Target, a HEPN domain-containing protein from the Terrabacteria group (possibly a single domain of it): MNPLPEHWLRFAREDLRMAELAFEDEIYNQTCFHAHQAIEKALKACLEAEGKLPPRTHKIADLIARVRGLSLSDLEGKSLRMDRFDIPPRYPDALPGMLPEGWPGRAEALEALDRAREALRRVEALR

Starting antibody Fv: VH: QVQLKESGPDLVQPSQTLSLTCTVSGFSLTDHNVHWVRQPPGKGLEWVGTLLRRGNTNYNSALKSRLSISRDTSKNQVFLKLSSLETEDTAMYYCTRGLLDGPLIEYLDYWGQGTSVTVSS VL: DIQMTQTTSSLSASLGDRVTFSCRASQDVRNYLNWYQQKPDGTVKLLIFYADQLESGVPSRFSGSGSGTDYSLTIANLEQEDFATYFCQQAVDRPLTFGSGTKLEIK

Here is the predicted structure of the unmutated complex.
């Protein structure tokens, strides 16, 4: 039994939990960051379960393109918007979950949560 | 059993400060948000502001400059202060509990009975 | 701000009737839409959350439907206690906003 897909899924669920907690406290950049992380890890779980070599990317769009057993076509365009929340925190003024135009609002954070929950639901259903 | 009850003056004058108290029971203020919602006579409901379970606040921008919401968790009380009153602040004032559950919708599952406030010279 | 529109201010109906209340949002609220009942004495009670989920203790004759910008509340087999005012409310963004309400009156 390959345990790697389940390890990825566990981490994805933890990120989703963190995003939900941040949303409840109205910390919207953290909501968006963890929502993006949840989707990324869920997709990596799918690649591991398919026996594919996981790519060295944090971009959801690249991961979606490689997953076969999951229909995410309605999420592909929206997944490009999710990648906007993965700004590298390499510099002191770059915060996780920020948009290029600044802080995400409640509506953006709720949309990110919705996408993460749907992605996890679809990945869980493949098991 | 969850209950919320509003109290305060029923008649106040313009330019004064409205002070209302919401007394809660059956839940902890550190576990749930509490909202203030008002309804002017013959009109719909207007969200005034929220005291979040961690103690921070979020206010309707139209009222923000005049509004203060606070709490005393040991007394199970949430307070509303609205300064520089205008006749348009005449309304029924409700406090209500916010619940985040299921798909992370905040819905207002328990409401106080409301307290009527008239702002008149 | 997200505007919530209930264009019908009142409806008249008889006991046993089926009535439907409409609510339109100024933008997609993705089913983050709640319905409330306000009795004539001013008491307010949650009926439906997340567009179609029935709150505990609310009779099954109440149901919600809709998506996107258009939502409905339906009451089947009207009873005496159902004559009240009904409000929709969106929970997508702050400020939280409500429709103006539709009053259900006895015919």
């Amino acid at each position: 039994m390959n345990p790697l897909p389940e390890h990825w899924l566990r981490f994805a669920r933890e990120d989703l939990r963190m995003a939900e907690l941040a949303f409840e406290d109205e910390i919207y950049n953290q909501t968006c960051f963890h929502a993006h992380q949840a989707i990324e890890k869920a997709l990596k779980a799918c690649l591991e379960a398919e026996g594919k070599l996981p790519p060295r990317t944090h971009k959801i769009a690249d991961l979606i393109a490689r997953v076969r057993g999951l229909s995410l076509s309605d999420l592909e365009g929206k997944s490009l918007r999710m990648d906007r929340f993965d700004i590298p925190p390499r510099y002191p003024d770059a915060l996780p979950g920020m948009l290029p135009e600044g802080w995400p609002g409640r509506a953006e954070a709720l949309e990110a949560l919705d996408r993460a929950r749907e992605a996890l639901r679809r990945v869980e259903a493949l098991r | 059993q969850v209950q919320l009850k509003e109290s305060g003056p029923d008649l106040v004058q313009p330019s004064q400060t409205l002070s209302l108290t919401c007394t809660v029971s059956g839940f902890s203020l550190t576990d749930h948000n509490v909202h203030w919602v008002r309804q002017p006579p013959g009109k719909g409901l207007e969200w005034v502001g929220t005291l979040l379970r961690r103690g921070n606040t979020n206010y309707n921008s139209a009222l923000k400059s005049r509004l203060s919401i606070s709490r005393d968790t040991s007394k199970n009380q949430v307070f509303l202060k609205l300064s520089s009153l205008e006749t348009e602040d005449t309304a029924m004032y409700y406090c209500t509990r916010g619940l985040l559950d299921g798909p992370l919708i905040e819905y207002l599952d328990y409401w106080g009975q409301g307290t009527s406030v008239t702002v008149s010279s | 701000d997200i505007q919530m529109t209930q264009t019908t201010s009142s409806l008249s109906a008889s006991l046993g009737d089926r009535v439907t209340f409409s609510c339109r949002a100024s933008q997609d609220v993705r089913n983050y839409l709640n319905w409330y009942q306000q009795k004539p004495d001013g008491t307010v009670k949650l009926l439906i959350f997340y567009a179609d989920q029935l709150e505990s203790g609310v009779p099954s004759r109440f149901s919600g439907s809709g998506s996107g910008t258009d939502y409905s509340l339906t009451i089947a087999n009207l009873e005496q206690e159902d004559f009240a005012t009904y409000f929709c409310q969106q929970a997508v963004d702050r400020p939280l906003t409500f429709g103006s309400g539709t009053k259900l009156e006895i015919k």

The site spanned two mostly helical stretches of the target. One combined Phe23, Ile27 and the acidic Glu24, Asp25 and Glu26. The other offered nonpolar Ala107, Leu110 and Leu113 among charged Arg106, Asp114 and Arg117.

Binder residues carry H: (heavy) or L: (light) and are numbered sequentially along each chain; unprefixed residues belong to the target. All structures and binding effects here were computed, not measured. The starting Fv served as the first reference, the best design so far.

## Variant 1

H:L104D + L:Q53N changed CDR-H3 and CDR-L2, whose contacts were unknown because the starting Fv had no reliable pose. The result was a predicted gain, and this became the reference. H:Asp104 packed against Phe23 and Leu110 and formed a salt bridge with Arg117, despite lying near Asp114. L:Asn53 made no stable contact, so the new charge pair was the likelier contributor.

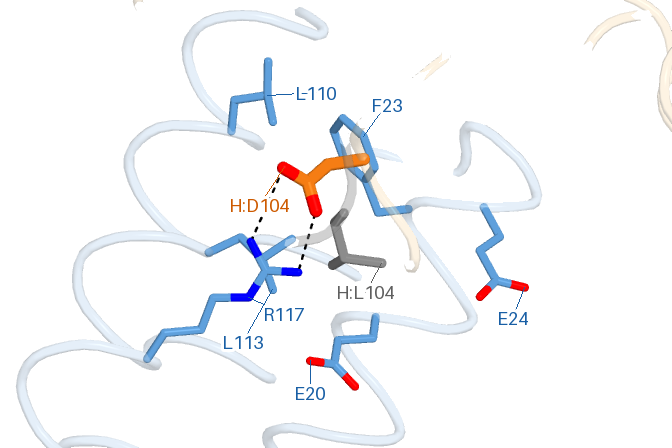
H:L104D near Phe23, Leu110 and Arg117, with the old side chain gray, the new one orange and target residues blue. Throughout, dashed lines are the polar contacts of just the one model drawn; the discussion ignores those that don't recur across predictions.

## Variant 2

L:R30L + L:V92E replaced a CDR-L1 arginine paired with Asp114 and a CDR-L3 valine resting on Leu110. A large predicted loss followed, with no dependable pose. Removing a salt bridge and placing charge beside a leucine could both have hurt.

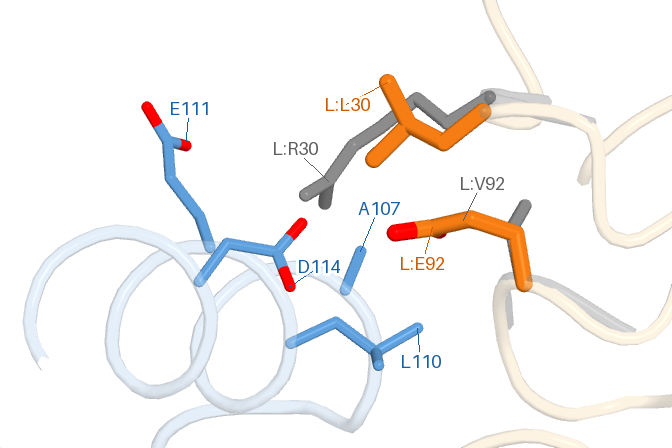
L:R30L + L:V92E near Leu110 and Asp114, overlaid on the reference pose.

## Variant 3

H:N56H + H:N58L altered two CDR-H2 asparagines, hydrogen-bonded respectively to the Asp25 backbone and to Glu26. The variant badly underperformed in silico and could not be placed reliably. Leucine's side chain cannot hydrogen-bond, which may have mattered beside Glu26.

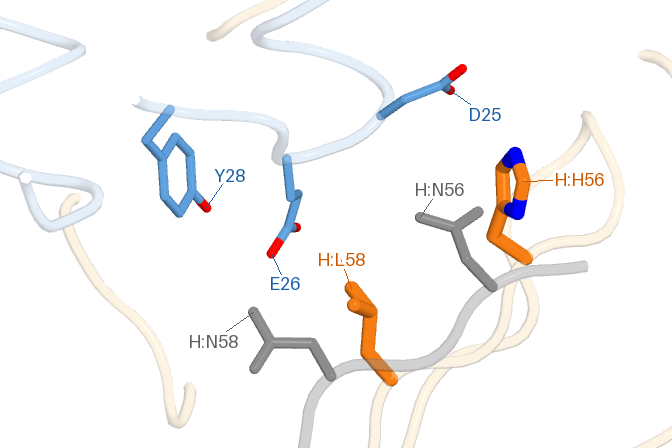
H:N56H + H:N58L near Asp25, Glu26 and Tyr28.

## Variant 4

In H:R54K + H:L100F, the CDR-H2 arginine had packed and paired with Asp25, while the CDR-H3 leucine had no lasting contact. The predicted loss was large and the pose uncertain. Lysine kept the charge, so arginine's broader hydrogen-bonding head may have counted, or phenylalanine may have disturbed CDR-H3.

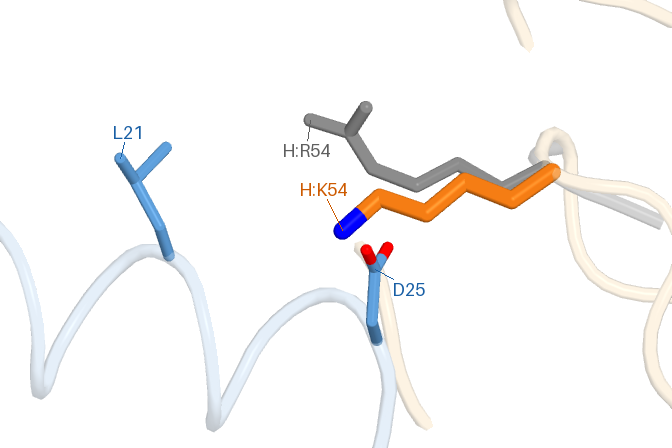
H:R54K near Leu21 and Asp25, overlaid on the reference pose.

## Variant 5

H:R53H + H:P103E exchanged an arginine bridged to Glu24 and a proline packed against Glu20 and Glu24. It underperformed by a wide margin in silico, without a settled pose. Less positive and more negative charge probably suited this acidic patch poorly.

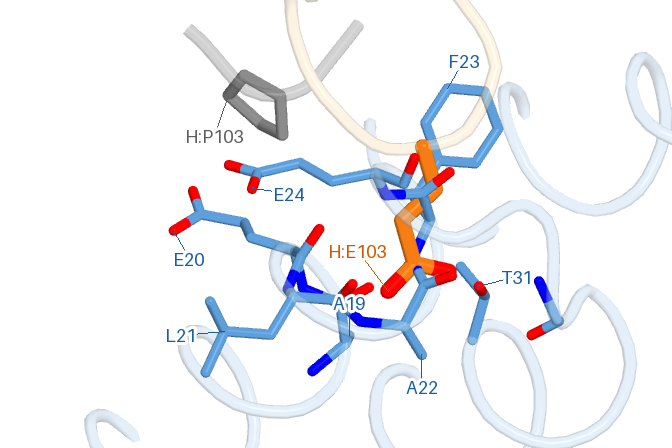
H:P103E near Glu20, Phe23 and Glu24, overlaid on the reference pose.

## Variant 6

H:N56R + L:V92I changed the asparagine bonded to the Asp25 backbone and the valine touching Leu110. It outperformed the reference in silico and replaced it. H:Arg56 kept the backbone bond, packed against Asp25 and Ile27, and took over the Asp25 salt bridge from H:Arg54. L:Ile92 still met Leu110, although neighboring light-chain hydrogen bonds to Arg106 and Ala107 disappeared. Arginine's reach and charge plausibly helped, but neither mutation was tested alone.

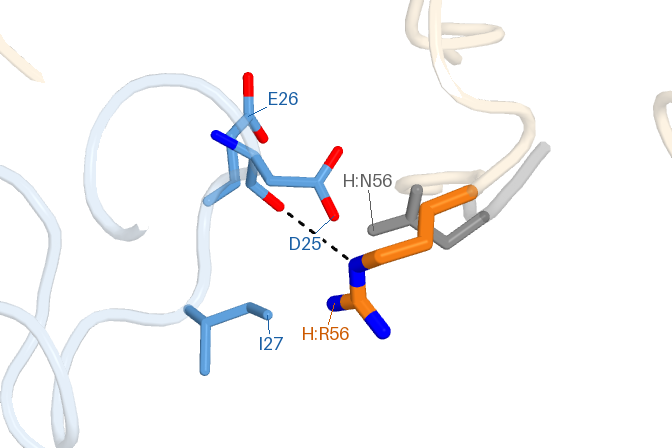
H:N56R near Asp25, Glu26 and Ile27.

## Variant 7

H:D104Q + L:R30Y replaced the salt-bridge partners of Arg117 and Asp114; the aspartate had also touched Phe23 and Leu110. This produced a large predicted loss. H:Gln104 extended its packing to Leu113, but L:Tyr30 made no persistent contact. Losing both bridges apparently outweighed the additions, which included one between H:Glu106 and Arg106.

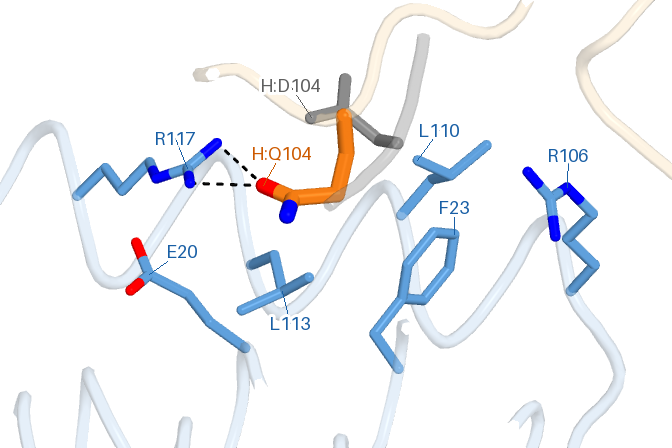
H:D104Q near Phe23, Leu110, Leu113 and Arg117.

## Variant 8

L:Y32M + L:D93T mutated a CDR-L1 tyrosine lying against Leu110 and a CDR-L3 aspartate grazing Arg106 and Ala107. The variant fell far below the reference in silico. Both new residues kept similar contacts. Elsewhere, H:Asp104 approached the like-charged Asp114 and H:Pro103 left Arg117, but these shifts hardly explained so large a drop.

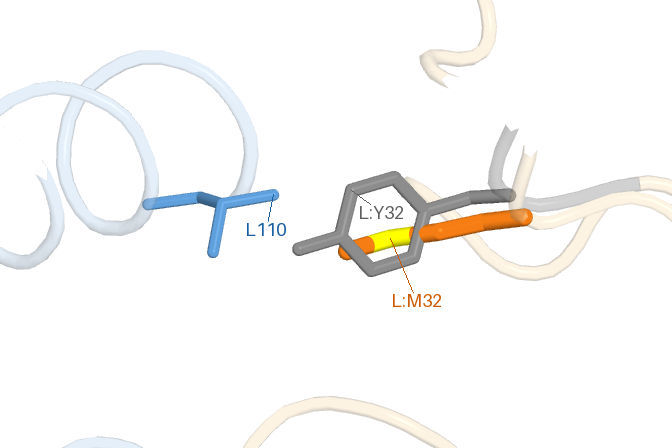
L:Y32M beside Leu110.

## Variant 9

H:R54Y + L:R94L removed two arginines. The first was now paired with Glu24; the second, in CDR-L3, paired with Glu26 and packed against the like-charged Arg106. The outcome was a large predicted loss with no credible pose, probably because two acids lost their partners.

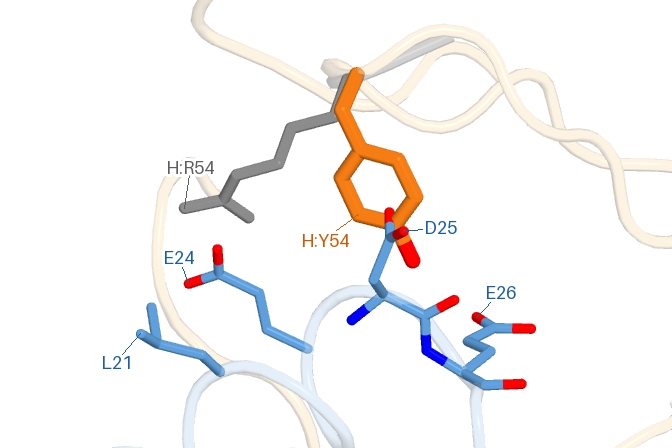
H:R54Y near Glu24, Asp25 and Glu26, overlaid on the reference pose.

## Variant 10

L:R30Y + L:D93E changed the partner of Asp114 and lengthened the aspartate brushing Arg106 and Ala107. It underperformed severely in silico, and its placement was unresolved. As in variants 2 and 7, the missing L:Arg30 salt bridge was a likely cause, though never isolated.

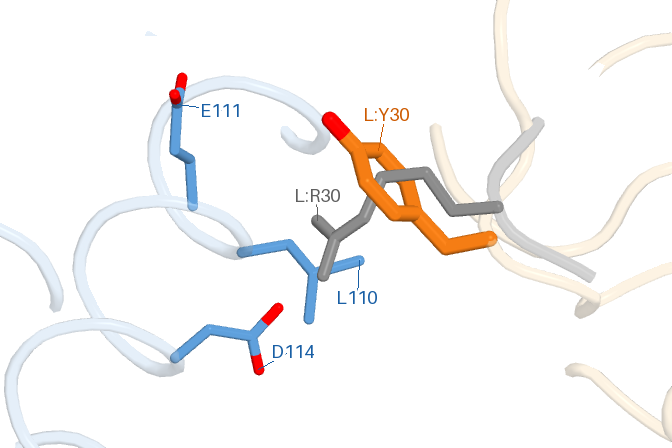
L:R30Y near Leu110, Glu111 and Asp114, overlaid on the reference pose.

## Variant 11

H:G102E + H:D104L changed a CDR-H3 glycine without stable contacts and the aspartate touching Phe23, Leu110 and Arg117. A predicted gain made this the reference. H:Glu102 assumed the Arg117 salt bridge, while H:Leu104 packed against Phe23, Leu110, Leu113 and Arg117. CDR-L3 also gained contacts with Arg106 and Ala107. The starting Fv had carried this same leucine, suggesting that it suited the nonpolar patch once other residues, such as the nearby glutamate, supported it.

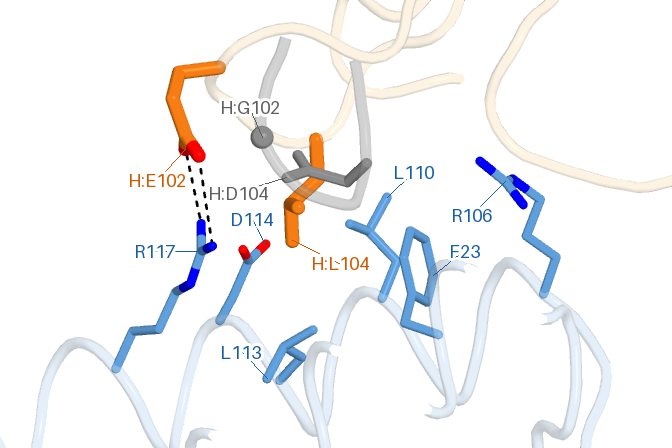
H:G102E + H:D104L near Phe23, Leu110, Leu113 and Arg117.

## Variant 12

H:L52K + H:E102G replaced a CDR-H2 leucine packed against Asp25 and Glu26 and the glutamate paired with Arg117. The predicted loss was large, and no trustworthy pose remained. Any attraction between lysine and the acids seemingly failed to offset the lost bridge or altered packing.

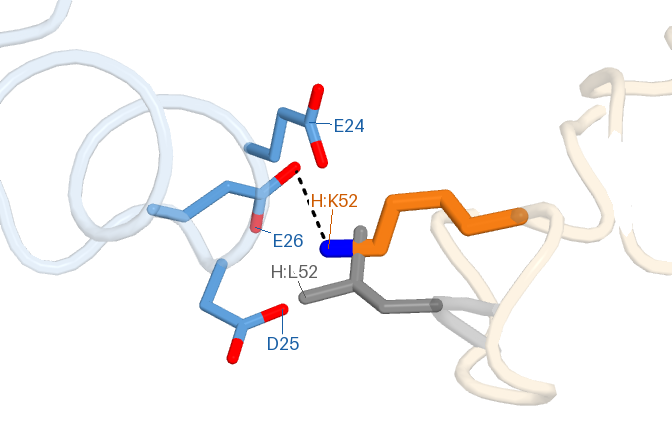
H:L52K near Glu24, Asp25 and Glu26.

## Variant 13

L:I92E + L:D93L changed two residues packed against Ala107. The isoleucine shared a backbone hydrogen bond with it, and the aspartate bonded to the Arg106 and Ala107 backbones. The variant greatly underperformed in silico. Packing survived, but those bonds and the bridge from L:Arg30 to Asp114 vanished, probably accounting for the drop.

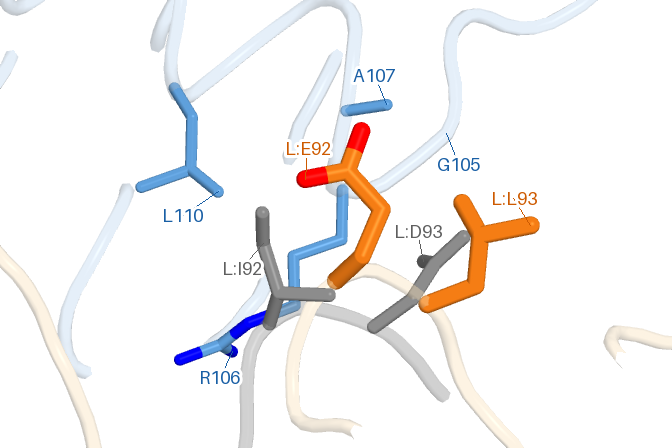
L:I92E + L:D93L near Arg106, Ala107 and Leu110.

## Variant 14

H:H32Y + H:L104R mutated a CDR-H1 histidine with no regular contact and the leucine against Phe23, Leu110, Leu113 and Arg117. It gave a predicted loss. H:Tyr32 added no contact. H:Arg104 paired with Asp114 but packed only against Leu110 and lay near Arg117. Reduced packing and repulsion likely cost more than the bridge returned.

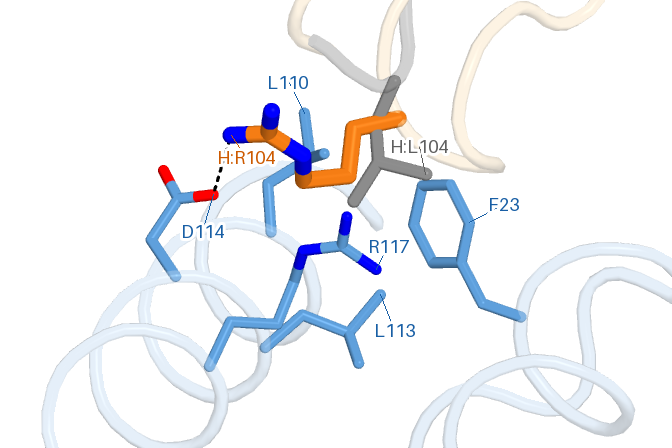
H:L104R near Leu110, Asp114 and Arg117.

## Variant 15

L:Y32F + L:I92E altered the tyrosine on Leu110 and the isoleucine packed and bonded to Ala107. This variant underperformed in silico. Both replacements kept their packing, but the backbone bond at L:92 broke, and L:Arg30 traded Asp114 for the Ala107 backbone. The same bond and bridge had gone in variant 13, pointing toward the glutamate they shared.

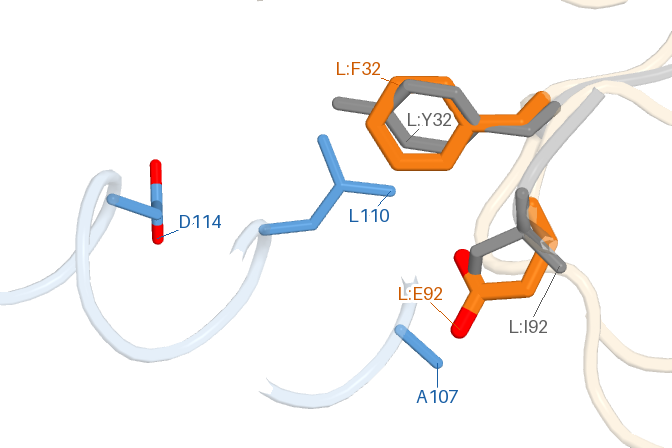
L:Y32F + L:I92E near Ala107, Leu110 and Asp114.

## Variant 16

H:N58K + L:R94K changed two partners of Glu26, a hydrogen-bonding asparagine and a salt-bridging arginine that also touched Arg106. Predicted binding was essentially unchanged, and the reference stayed. H:Lys58 bonded to the Glu26 backbone, and L:Lys94 reproduced the arginine's contacts. Preserving polarity and charge appeared sufficient here.

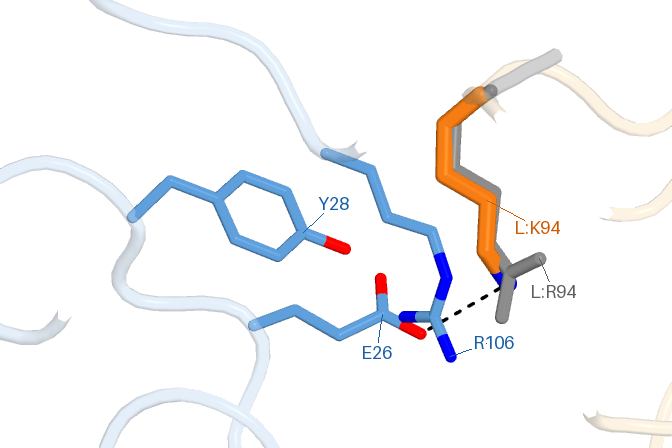
L:R94K near Glu26, Tyr28 and Arg106.

## Variant 17

H:E102Y + L:Y32V replaced the glutamate bridged to Arg117 and the tyrosine against Leu110. A predicted loss resulted. H:Tyr102 only skimmed Arg117, L:Val32 no longer held Leu110, and H:Leu104 shifted from Leu110 and Leu113 toward Glu20. Both charge pairing and nonpolar coverage had diminished, plausibly explaining the result.

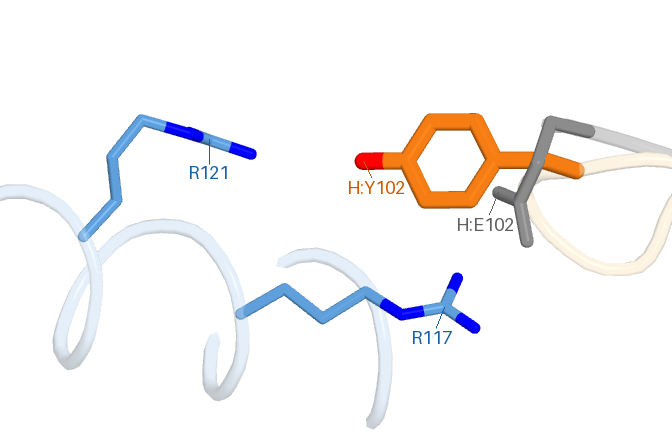
H:E102Y near Arg117 and Arg121.

## What the predictions favored

Variant 11 was the best design overall: VH: QVQLKESGPDLVQPSQTLSLTCTVSGFSLTDHNVHWVRQPPGKGLEWVGTLLRRGRTNYNSALKSRLSISRDTSKNQVFLKLSSLETEDTAMYYCTRGLLDEPLIEYLDYWGQGTSVTVSS VL: DIQMTQTTSSLSASLGDRVTFSCRASQDVRNYLNWYQQKPDGTVKLLIFYADNLESGVPSRFSGSGSGTDYSLTIANLEQEDFATYFCQQAIDRPLTFGSGTKLEIK

It carried H:N56R + H:G102E + L:Q53N + L:V92I, with H:104 back at leucine. Its predicted gain over the start was large, although its modelled interface was only moderately confident.

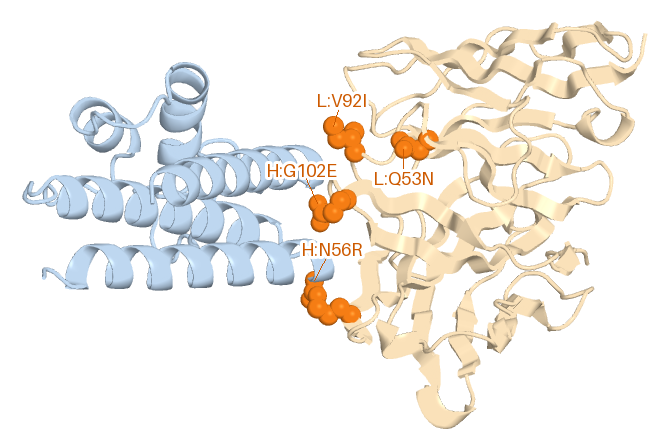
The final complex, with the target pale blue, the binder pale orange and side chains differing from the start as orange spheres.

Because mutations came in pairs, individual preferences remained inferences. On the acidic stretch, the predictions favored arginines at H:53 and H:54 for Glu24 and at H:56 for Asp25, beside H:Leu52. Glu26 was best served by a hydrogen-bond donor at H:58 and arginine or lysine at L:94.

On the other stretch, they favored H:Leu104 against Phe23, Leu110 and Leu113, with H:Glu102 pairing with Arg117 and L:Arg30 with Asp114. L:Tyr32 covered Leu110, while L:Ile92 and L:Asp93 held the backbone around Ala107.

The changes to avoid, on these predictions, were removing salt bridges without replacing them, adding acid at H:103 or L:92, putting positive charge at H:104, and shrinking L:32 until it lost Leu110.